The target is ribosomal RNA large subunit methyltransferase H from Helicobacter acinonychis.

Target sequence: MRCVVYSIAKSSPLELVKIYQKQCKQFGCELELVDLFPKNIANAQKISKELAQKSYSLAFEPYLNPKAINIALHPKAERGDSFAFSKMLENYLNINFFIAGAYGFEEKFLKDCQAWSLSEMTFSHEVAKIVLCEQIYRALSIIFRHPYHK

Starting minibinder sequence: GEERKRAALDVAREMLQDVEDNPSRYSSEEARQARYEELREELREELPEYYGIPAEEFDEAFQ

Structure prediction before any mutation:
């Protein structure tokens, strides 16, 4: 199993990411965080919501995988508990998460993804990454600690 | 205003340049060219609506 978190960000909190990477690897999952912040994103964010959203789509598009589940984290999307989240992931070998910048996703890009919400509450971008890593670890614990029994 | 219009065109150029400069992100040269033209047309349609940039002004900026 491979899980990649693509985010519009300059960096991630490396210490916490390493902890979650180790924890996920114990369940046979390679967890990777990929931070994307090309020049066109930096400049688009200074101008408008619409250009910013399009710049995020342009950065994410090469990483969309039709053989993976591609999940956009969107605050107004469907949400659930850790069991619901685990059910969404359990049948995929390749899992991609996308975290947009401050202006959110372009609607065109959302149509190519499964949308999910971590919470009704608003998180900072850094906190959202940490919350996601924790929820991925908990979902893996549910998937791999509760095998089918016959 | 006029300064915002110029900045929007500059960002549009940067986005199109990003497609041109990164051929490895596309399965073929044909796919890269198709994405470039799709993006150019999307920007051409959206910039007049949001920034008051006429299609003629856009076309002149990108030849």
């Amino acid at each position: 199993m491979r899980c990649v978190v693509y985010s519009i960000a300059k960096s991630s909190p490396l210490e916490l990411v390493k902890i979650y990477q180790k924890q996920c690897k114990q369940f046979g999952c390679e967890l990777e965080l990929v931070d994307l912040f090309p020049k066109n994103i930096a400049n688009a964010q200074k101008i408008s919501k619409e250009l910013a959203q399009k710049s995020y789509s342009l950065a994410f598009e090469p990483y969309l995988n039709p053989k993976a589940i591609n999940i956009a984290l969107h605050p107004k999307a469907e949400r659930g508990d850790s069991f619901a989240f685990s059910k969404m992931l359990e049948n995929y070998l390749n899992i991609n998460f996308f975290i947009a910048g401050a202006y959110g996703f372009e609607e065109k890009f959302l149509k190519d993804c499964q949308a999910w919400s971590l919470s009704e509450m608003t998180f900072s971008h850094e906190v959202a990454k940490i919350v996601l890593c924790e929820q991925i670890y908990r979902a893996l614990s549910i998937i791999f600690r509760h095998p089918y029994h016959k | 205003g006029e300064e915002r219009k110029r900045a929007a065109l500059d960002v549009a150029r940067e986005m199109l340049q990003d497609v041109e400069d990164n051929p490895s992100r596309y399965s073929s040269e044909e796919a890269r060219q198709a994405r470039y033209e799709e993006l150019r047309e999307e920007l051409r349609e959206e910039l007049p609506e949001y920034y008051g940039i006429p299609a003629e002004e856009f076309d002149e900026a990108f030849q």

All structures and binding effects described here are computed, not measured.

Does R4E enhance, reduce or leave unchanged the affinity of the parent, the best binder so far?

Result: Predicted to be affinity-neutral. R4, in the binder's first helix, only grazes target I47 and S48, and glutamate makes no lasting contact, so there seems little to lose. The parent is kept.

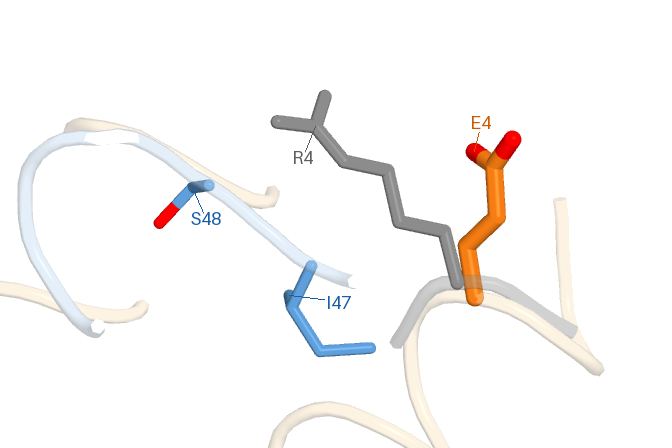
R4E beside target I47 and S48, with the old side chain gray, the new one orange and target residues blue. These views use one predicted model apiece and draw its polar contacts as dashes; a bond that most other predictions lack is treated as absent in the text.

Should Y26F+L39P go into affinity maturation?

Result: No; predicted binding falls sharply, and the mutant cannot be placed reliably. Binder loop residue Y26 brushes target L58, while L39, in the second helix, rests against target K54 and L58. Proline could disrupt that helix, but the two substitutions are not tested separately.

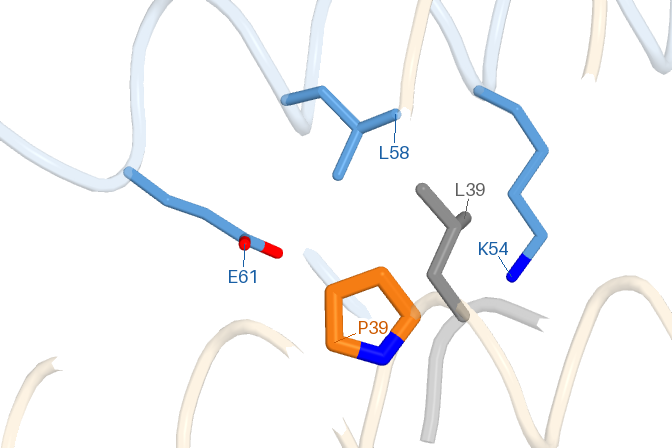
L39P with target K54, L58 and E61.

Is binding preserved, improved or reduced following E14Y?

Result: Greatly reduced in the prediction, with no dependable binding mode. E14, in the first helix, lies against target K39 and N40 and hydrogen-bonds to N43. A bulky ring probably suits this polar patch less well than a carboxylate.

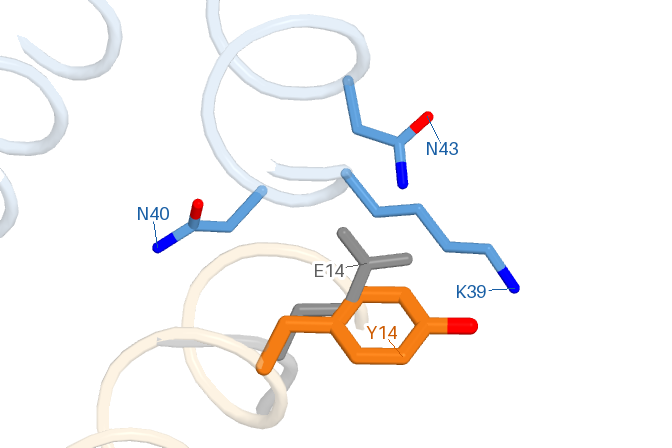
E14Y with target K39, N40 and N43.

Is the D18N mutant worth pursuing?

Result: No, it is predicted to bind worse. D18, in the first helix, lightly touches target N40 and L58. Asparagine removes the charge and sits more firmly against L58, so the contacts do not explain the loss.

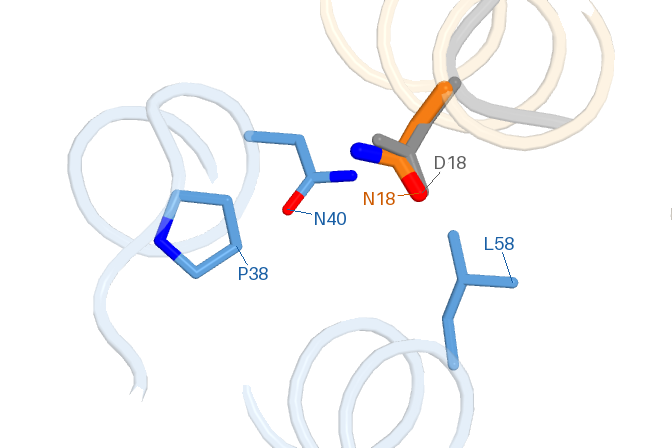
D18N with target P38, N40 and L58.

Would Y51H hurt the binder's grip?

Result: No, it is predicted to improve it. Binder Y51, in the second helix, hydrogen-bonds to target S48 and leans on both S48 and L51. Histidine keeps the hydrogen bond and the L51 contact but no longer presses on S48, suggesting that a smaller polar group fits better. This mutant becomes the parent.

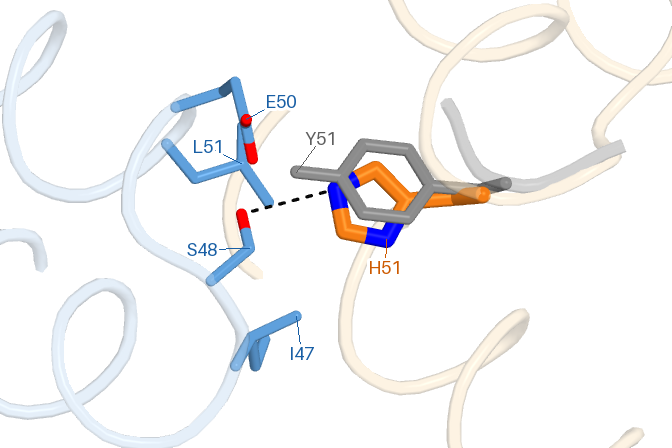
Y51H with target I47, S48, E50 and L51.

Is V11F affinity-enhancing, affinity-reducing or affinity-neutral?

Result: Predicted to be strongly affinity-reducing, with no trustworthy placement on the target. V11, in the first helix, nestles against target N43 and A44. Phenylalanine is also hydrophobic but probably too large where the helices meet so closely.

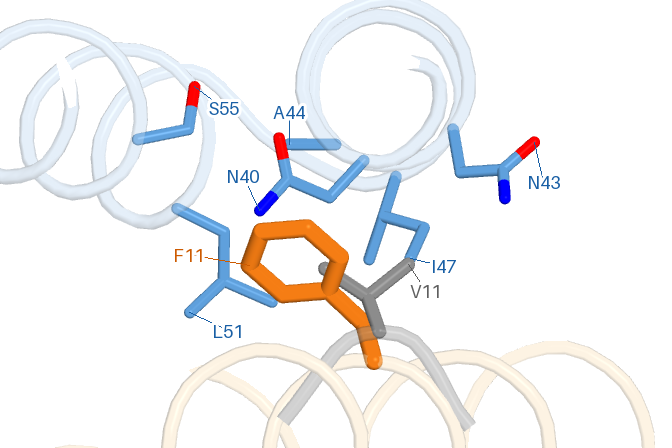
V11F with target N40, N43, A44, I47, L51 and S55.

Should E14H+Y50N go into affinity maturation?

Result: No; it is expected to undermine binding. Histidine at binder position 14 loses the hydrogen bond to target N43 and the K39 contact, and only skims N40. In the second helix, N50 touches target E50 as tyrosine did, and binder L47 gains contact with target L51. The loss at position 14 is a plausible cause, though it is not isolated.

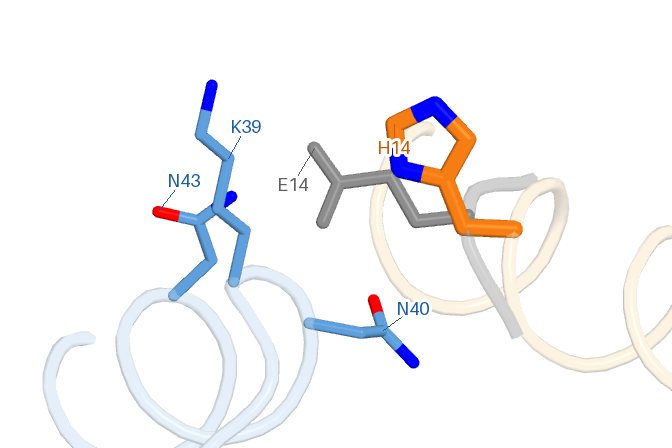
E14H with target K39, N40 and N43.

Is binding preserved, improved or reduced following D18Y?

Result: Preserved, by prediction. Tyrosine reaches target P38 and L58, where aspartate only brushed N40 and L58. A ring suits these nonpolar side chains, yet the added contact brings no clear gain, and the parent stays.

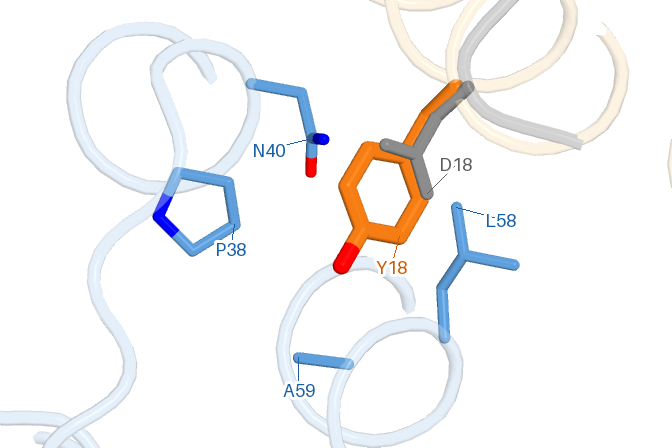
D18Y with target P38, N40, L58 and A59.

Is the M15T+E46N mutant worth pursuing?

Result: No, it is predicted to bind far worse, and its position on the target is uncertain. M15, in the first helix, spans target N40, L51, K54, S55 and L58. E46, in the second, forms a salt bridge with target K54, though it lies near the like-charged E106. Threonine lacks methionine's reach and asparagine lacks the charge, so either could be responsible.

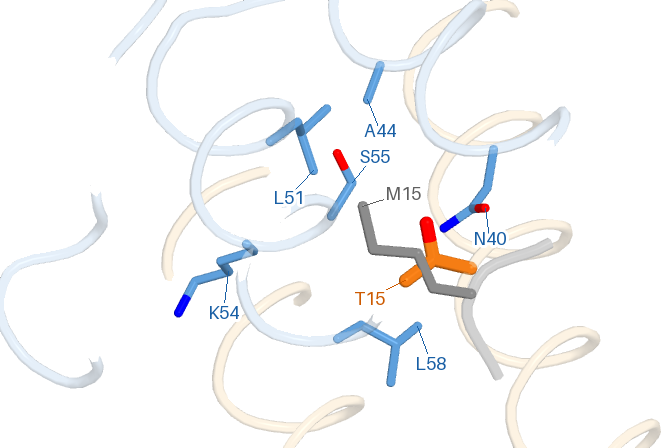
M15T with target N40, A44, L51, K54, S55 and L58.

Would H51E hurt the binder's grip?

Result: No, the modelled grip improves. Glutamate keeps the hydrogen bond to target S48 and the contact with target L51, and its carboxylate may be a better partner for the serine. The contacts do not fully explain the gain, because it also sits near the negative target E50. Elsewhere, binder E38 loses its salt bridge to target K108, and binder E42 no longer lies close to target E106. This mutant becomes the parent.

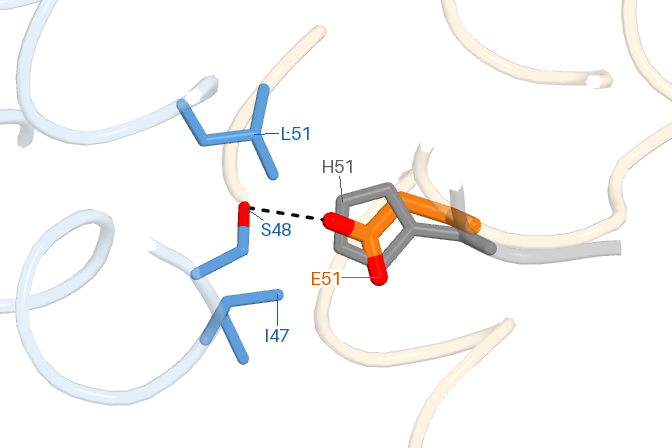
H51E with target I47, S48 and L51.

Is R4M+L43I affinity-enhancing, affinity-reducing or affinity-neutral?

Result: Predicted to be affinity-reducing. In this parent, R4 lies against target I47 and hydrogen-bonds to its backbone, while methionine makes no stable contact. Isoleucine at position 43, in the second helix, meets target K54 more firmly than leucine. Among other shifts, binder E14 loses target N40 and binder E38 regains its bridge to target K108. The lost backbone bond may matter, but neither substitution is tested alone.

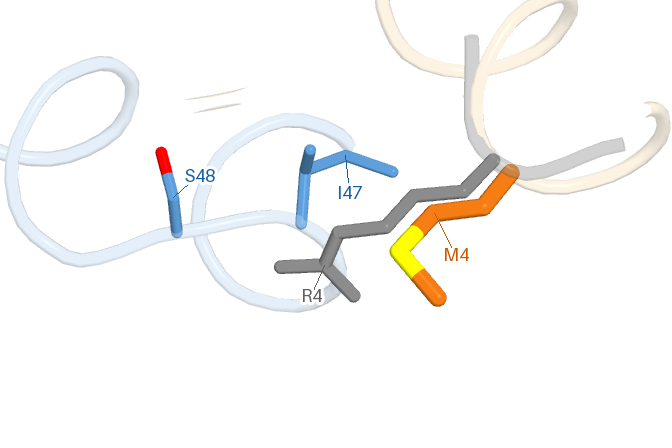
R4M with target I47 and S48.

Should E38Q go into affinity maturation?

Result: Optional; computed binding is about the same. In this parent, E38 in the second helix has no lasting hold on the target, and neither does glutamine. Its charge appears dispensable, and the parent is kept.

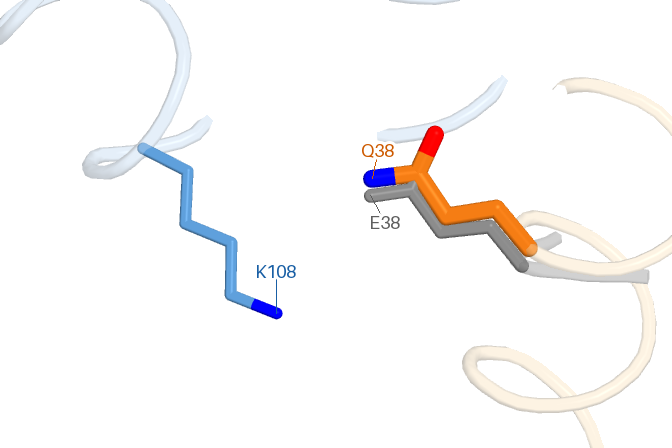
E38Q with target K108.

Is binding preserved, improved or reduced following E14M?

Result: Greatly reduced, by prediction. Methionine still lies against target K39 and N40 but loses the hydrogen bond to N43, and a restored bridge from binder E38 to target K108 does not compensate. Filling the space seems insufficient without glutamate's polar, negative tip.

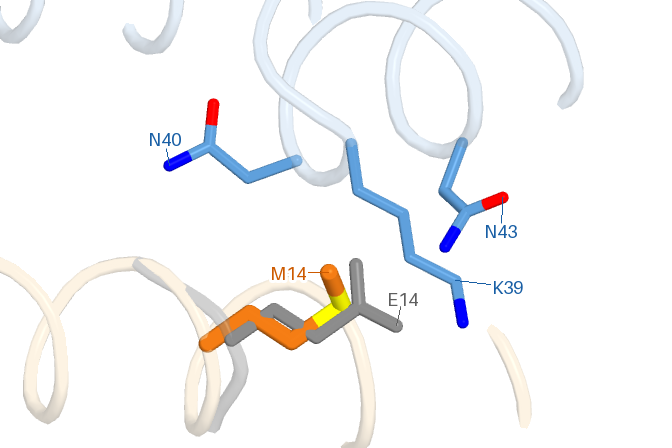
E14M with target K39, N40 and N43.

Is the V11D mutant worth pursuing?

Result: No, it is predicted to bind much worse. Valine contacts target N43, A44 and I47. Aspartate keeps the latter two and adds a hydrogen bond to the A44 backbone, but binder E14 loses target K39 and N40, and binder M15 also loses N40. Placing a charge in this snug spot probably costs more than the new bond returns.

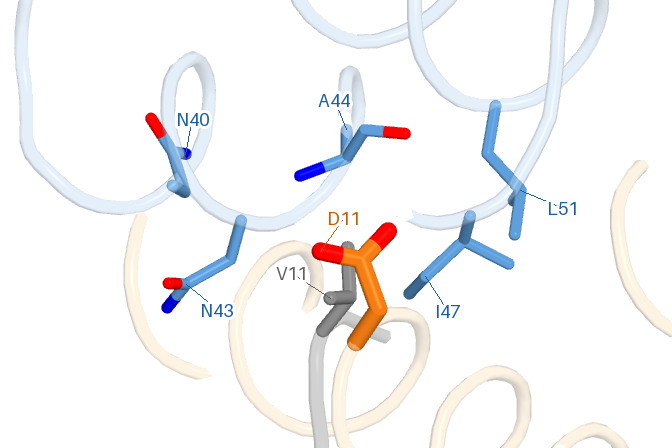
V11D with target N40, N43, A44, I47 and L51.

Would R35F hurt the binder's grip?

Result: Yes, it is expected to weaken it severely, leaving no credible bound arrangement. R35, in the second helix, lies against target E61 and forms a salt bridge with it. Phenylalanine cannot pair with that charge, which likely explains the loss.

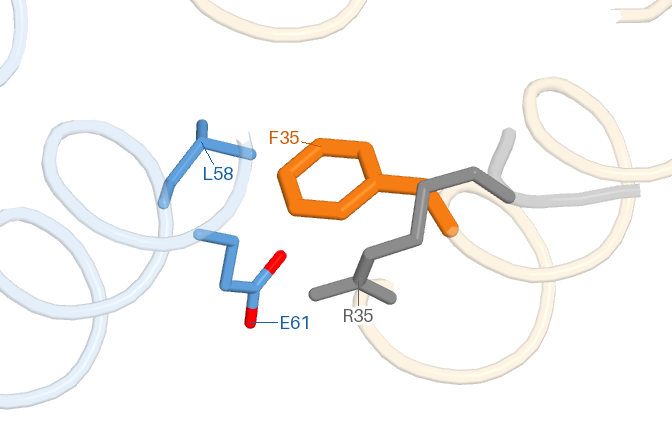
R35F laid onto the parent's pose, with target L58 and E61.

Is E38L affinity-enhancing, affinity-reducing or affinity-neutral?

Result: Predicted to be affinity-neutral. Leucine, like glutamate and glutamine, finds no consistent partner on the target, so this position seems to tolerate quite different chemistry. The parent stays.

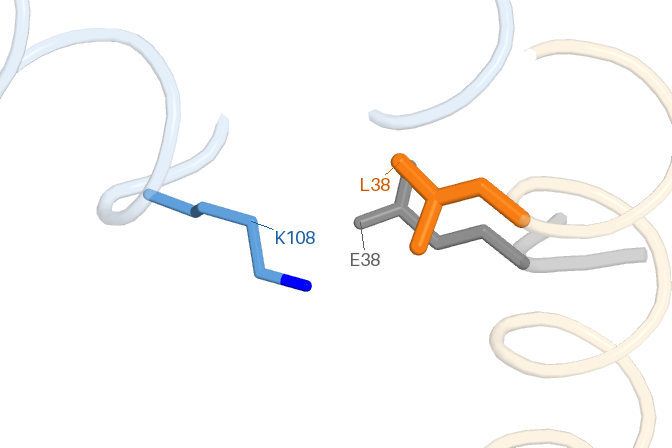
E38L with target K108.

Should L39W+L47F go into affinity maturation?

Result: No; predicted binding drops steeply, and no reliable complex emerges. In the binder's second helix, L39 rests on target L58 and L47 just reaches target L51. Larger rings may crowd the interface or the binder's own core, but their separate effects are unknown.

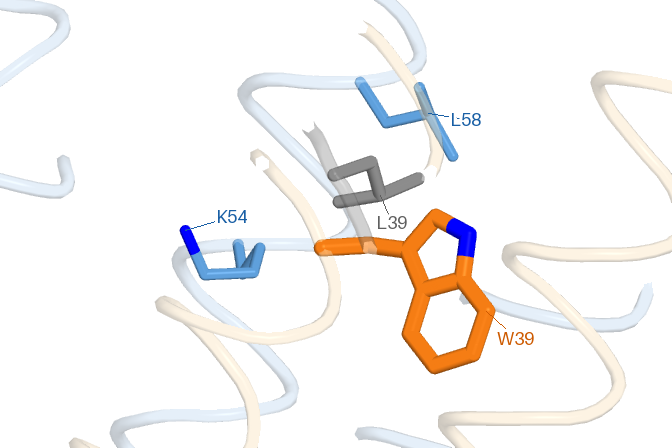
L39W laid onto the parent's pose, with target K54 and L58.

Is binding preserved, improved or reduced following M15Q+D18G?

Result: Reduced in the prediction. Glutamine keeps target K54 and L58 and hydrogen-bonds to the L51 backbone, but gives up methionine's packing against N40, L51 and S55. Glycine loses aspartate's light contacts and may loosen the helix. Binder V11 gains target L51, while binder E14 loses target K39. Thinner packing could explain the decline, though neither substitution can be singled out.

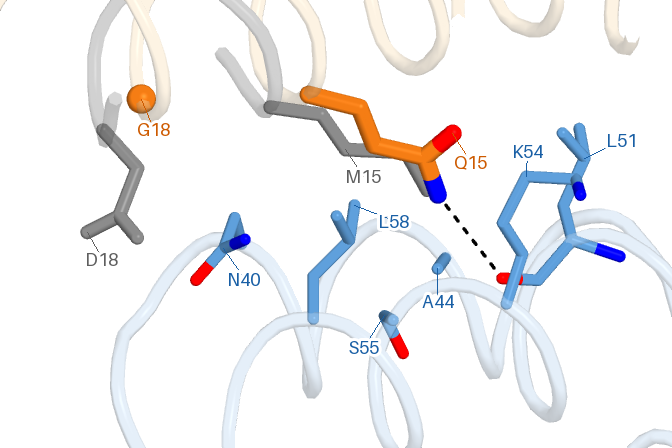
M15Q+D18G with target N40, A44, L51, K54, S55 and L58.

Is the D18Y+R25H mutant worth pursuing?

Result: Yes, it is predicted to bind better, and it becomes the parent. Y18 again settles against target P38 and L58, and histidine at loop position 25 touches target P62 as arginine did. D18Y alone was neutral on an earlier parent and R25H is never tested alone, so the gain belongs to the pair.

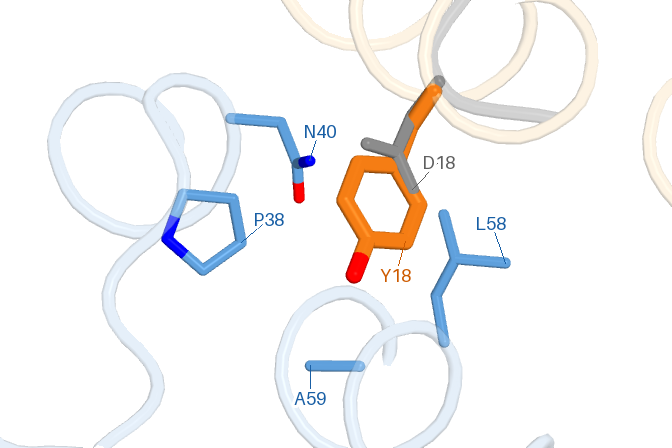
D18Y with target P38, N40, L58 and A59.

The best design overall carries D18Y+R25H+Y51E. It is predicted to bind far better than the starting binder, and its interface is modelled with confidence.

Final sequence: GEERKRAALDVAREMLQYVEDNPSHYSSEEARQARYEELREELREELPEYEGIPAEEFDEAFQ

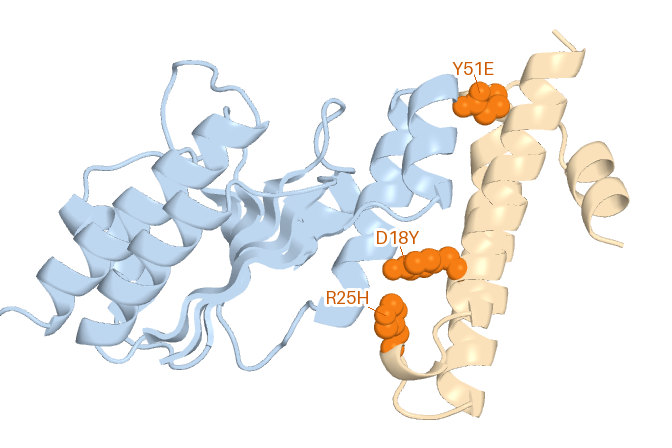
The final complex, with the target pale blue, the binder pale orange and side chains that differ from the start as orange spheres.

Against this target, the predictions favor a close-fitting nonpolar center flanked by specific polar contacts. On the binder's first helix, that means a small hydrophobic residue at 11 against target N43, A44 and I47, and glutamate at 14, which hydrogen-bonds to target N43 and, in the final design, forms a salt bridge with K39. On the second helix, they favor arginine at 35 for target E61, and glutamate over histidine or tyrosine at 51 for target S48.

Binder M15 and L39, both against target L58, and the E46 bridge to target K54 also look worth keeping, although they are changed only in paired substitutions. Binder E42, which bridges target K54 and K108, is untested. Y18 and H25 are favored together, while position 38 is permissive.

The predictions argue against bulk or negative charge at binder position 11, replacing the carboxylate at 14, an aromatic ring at 35, asparagine at 18 and, less certainly, proline or tryptophan at 39. An added contact or hydrogen bond does not by itself improve predicted binding.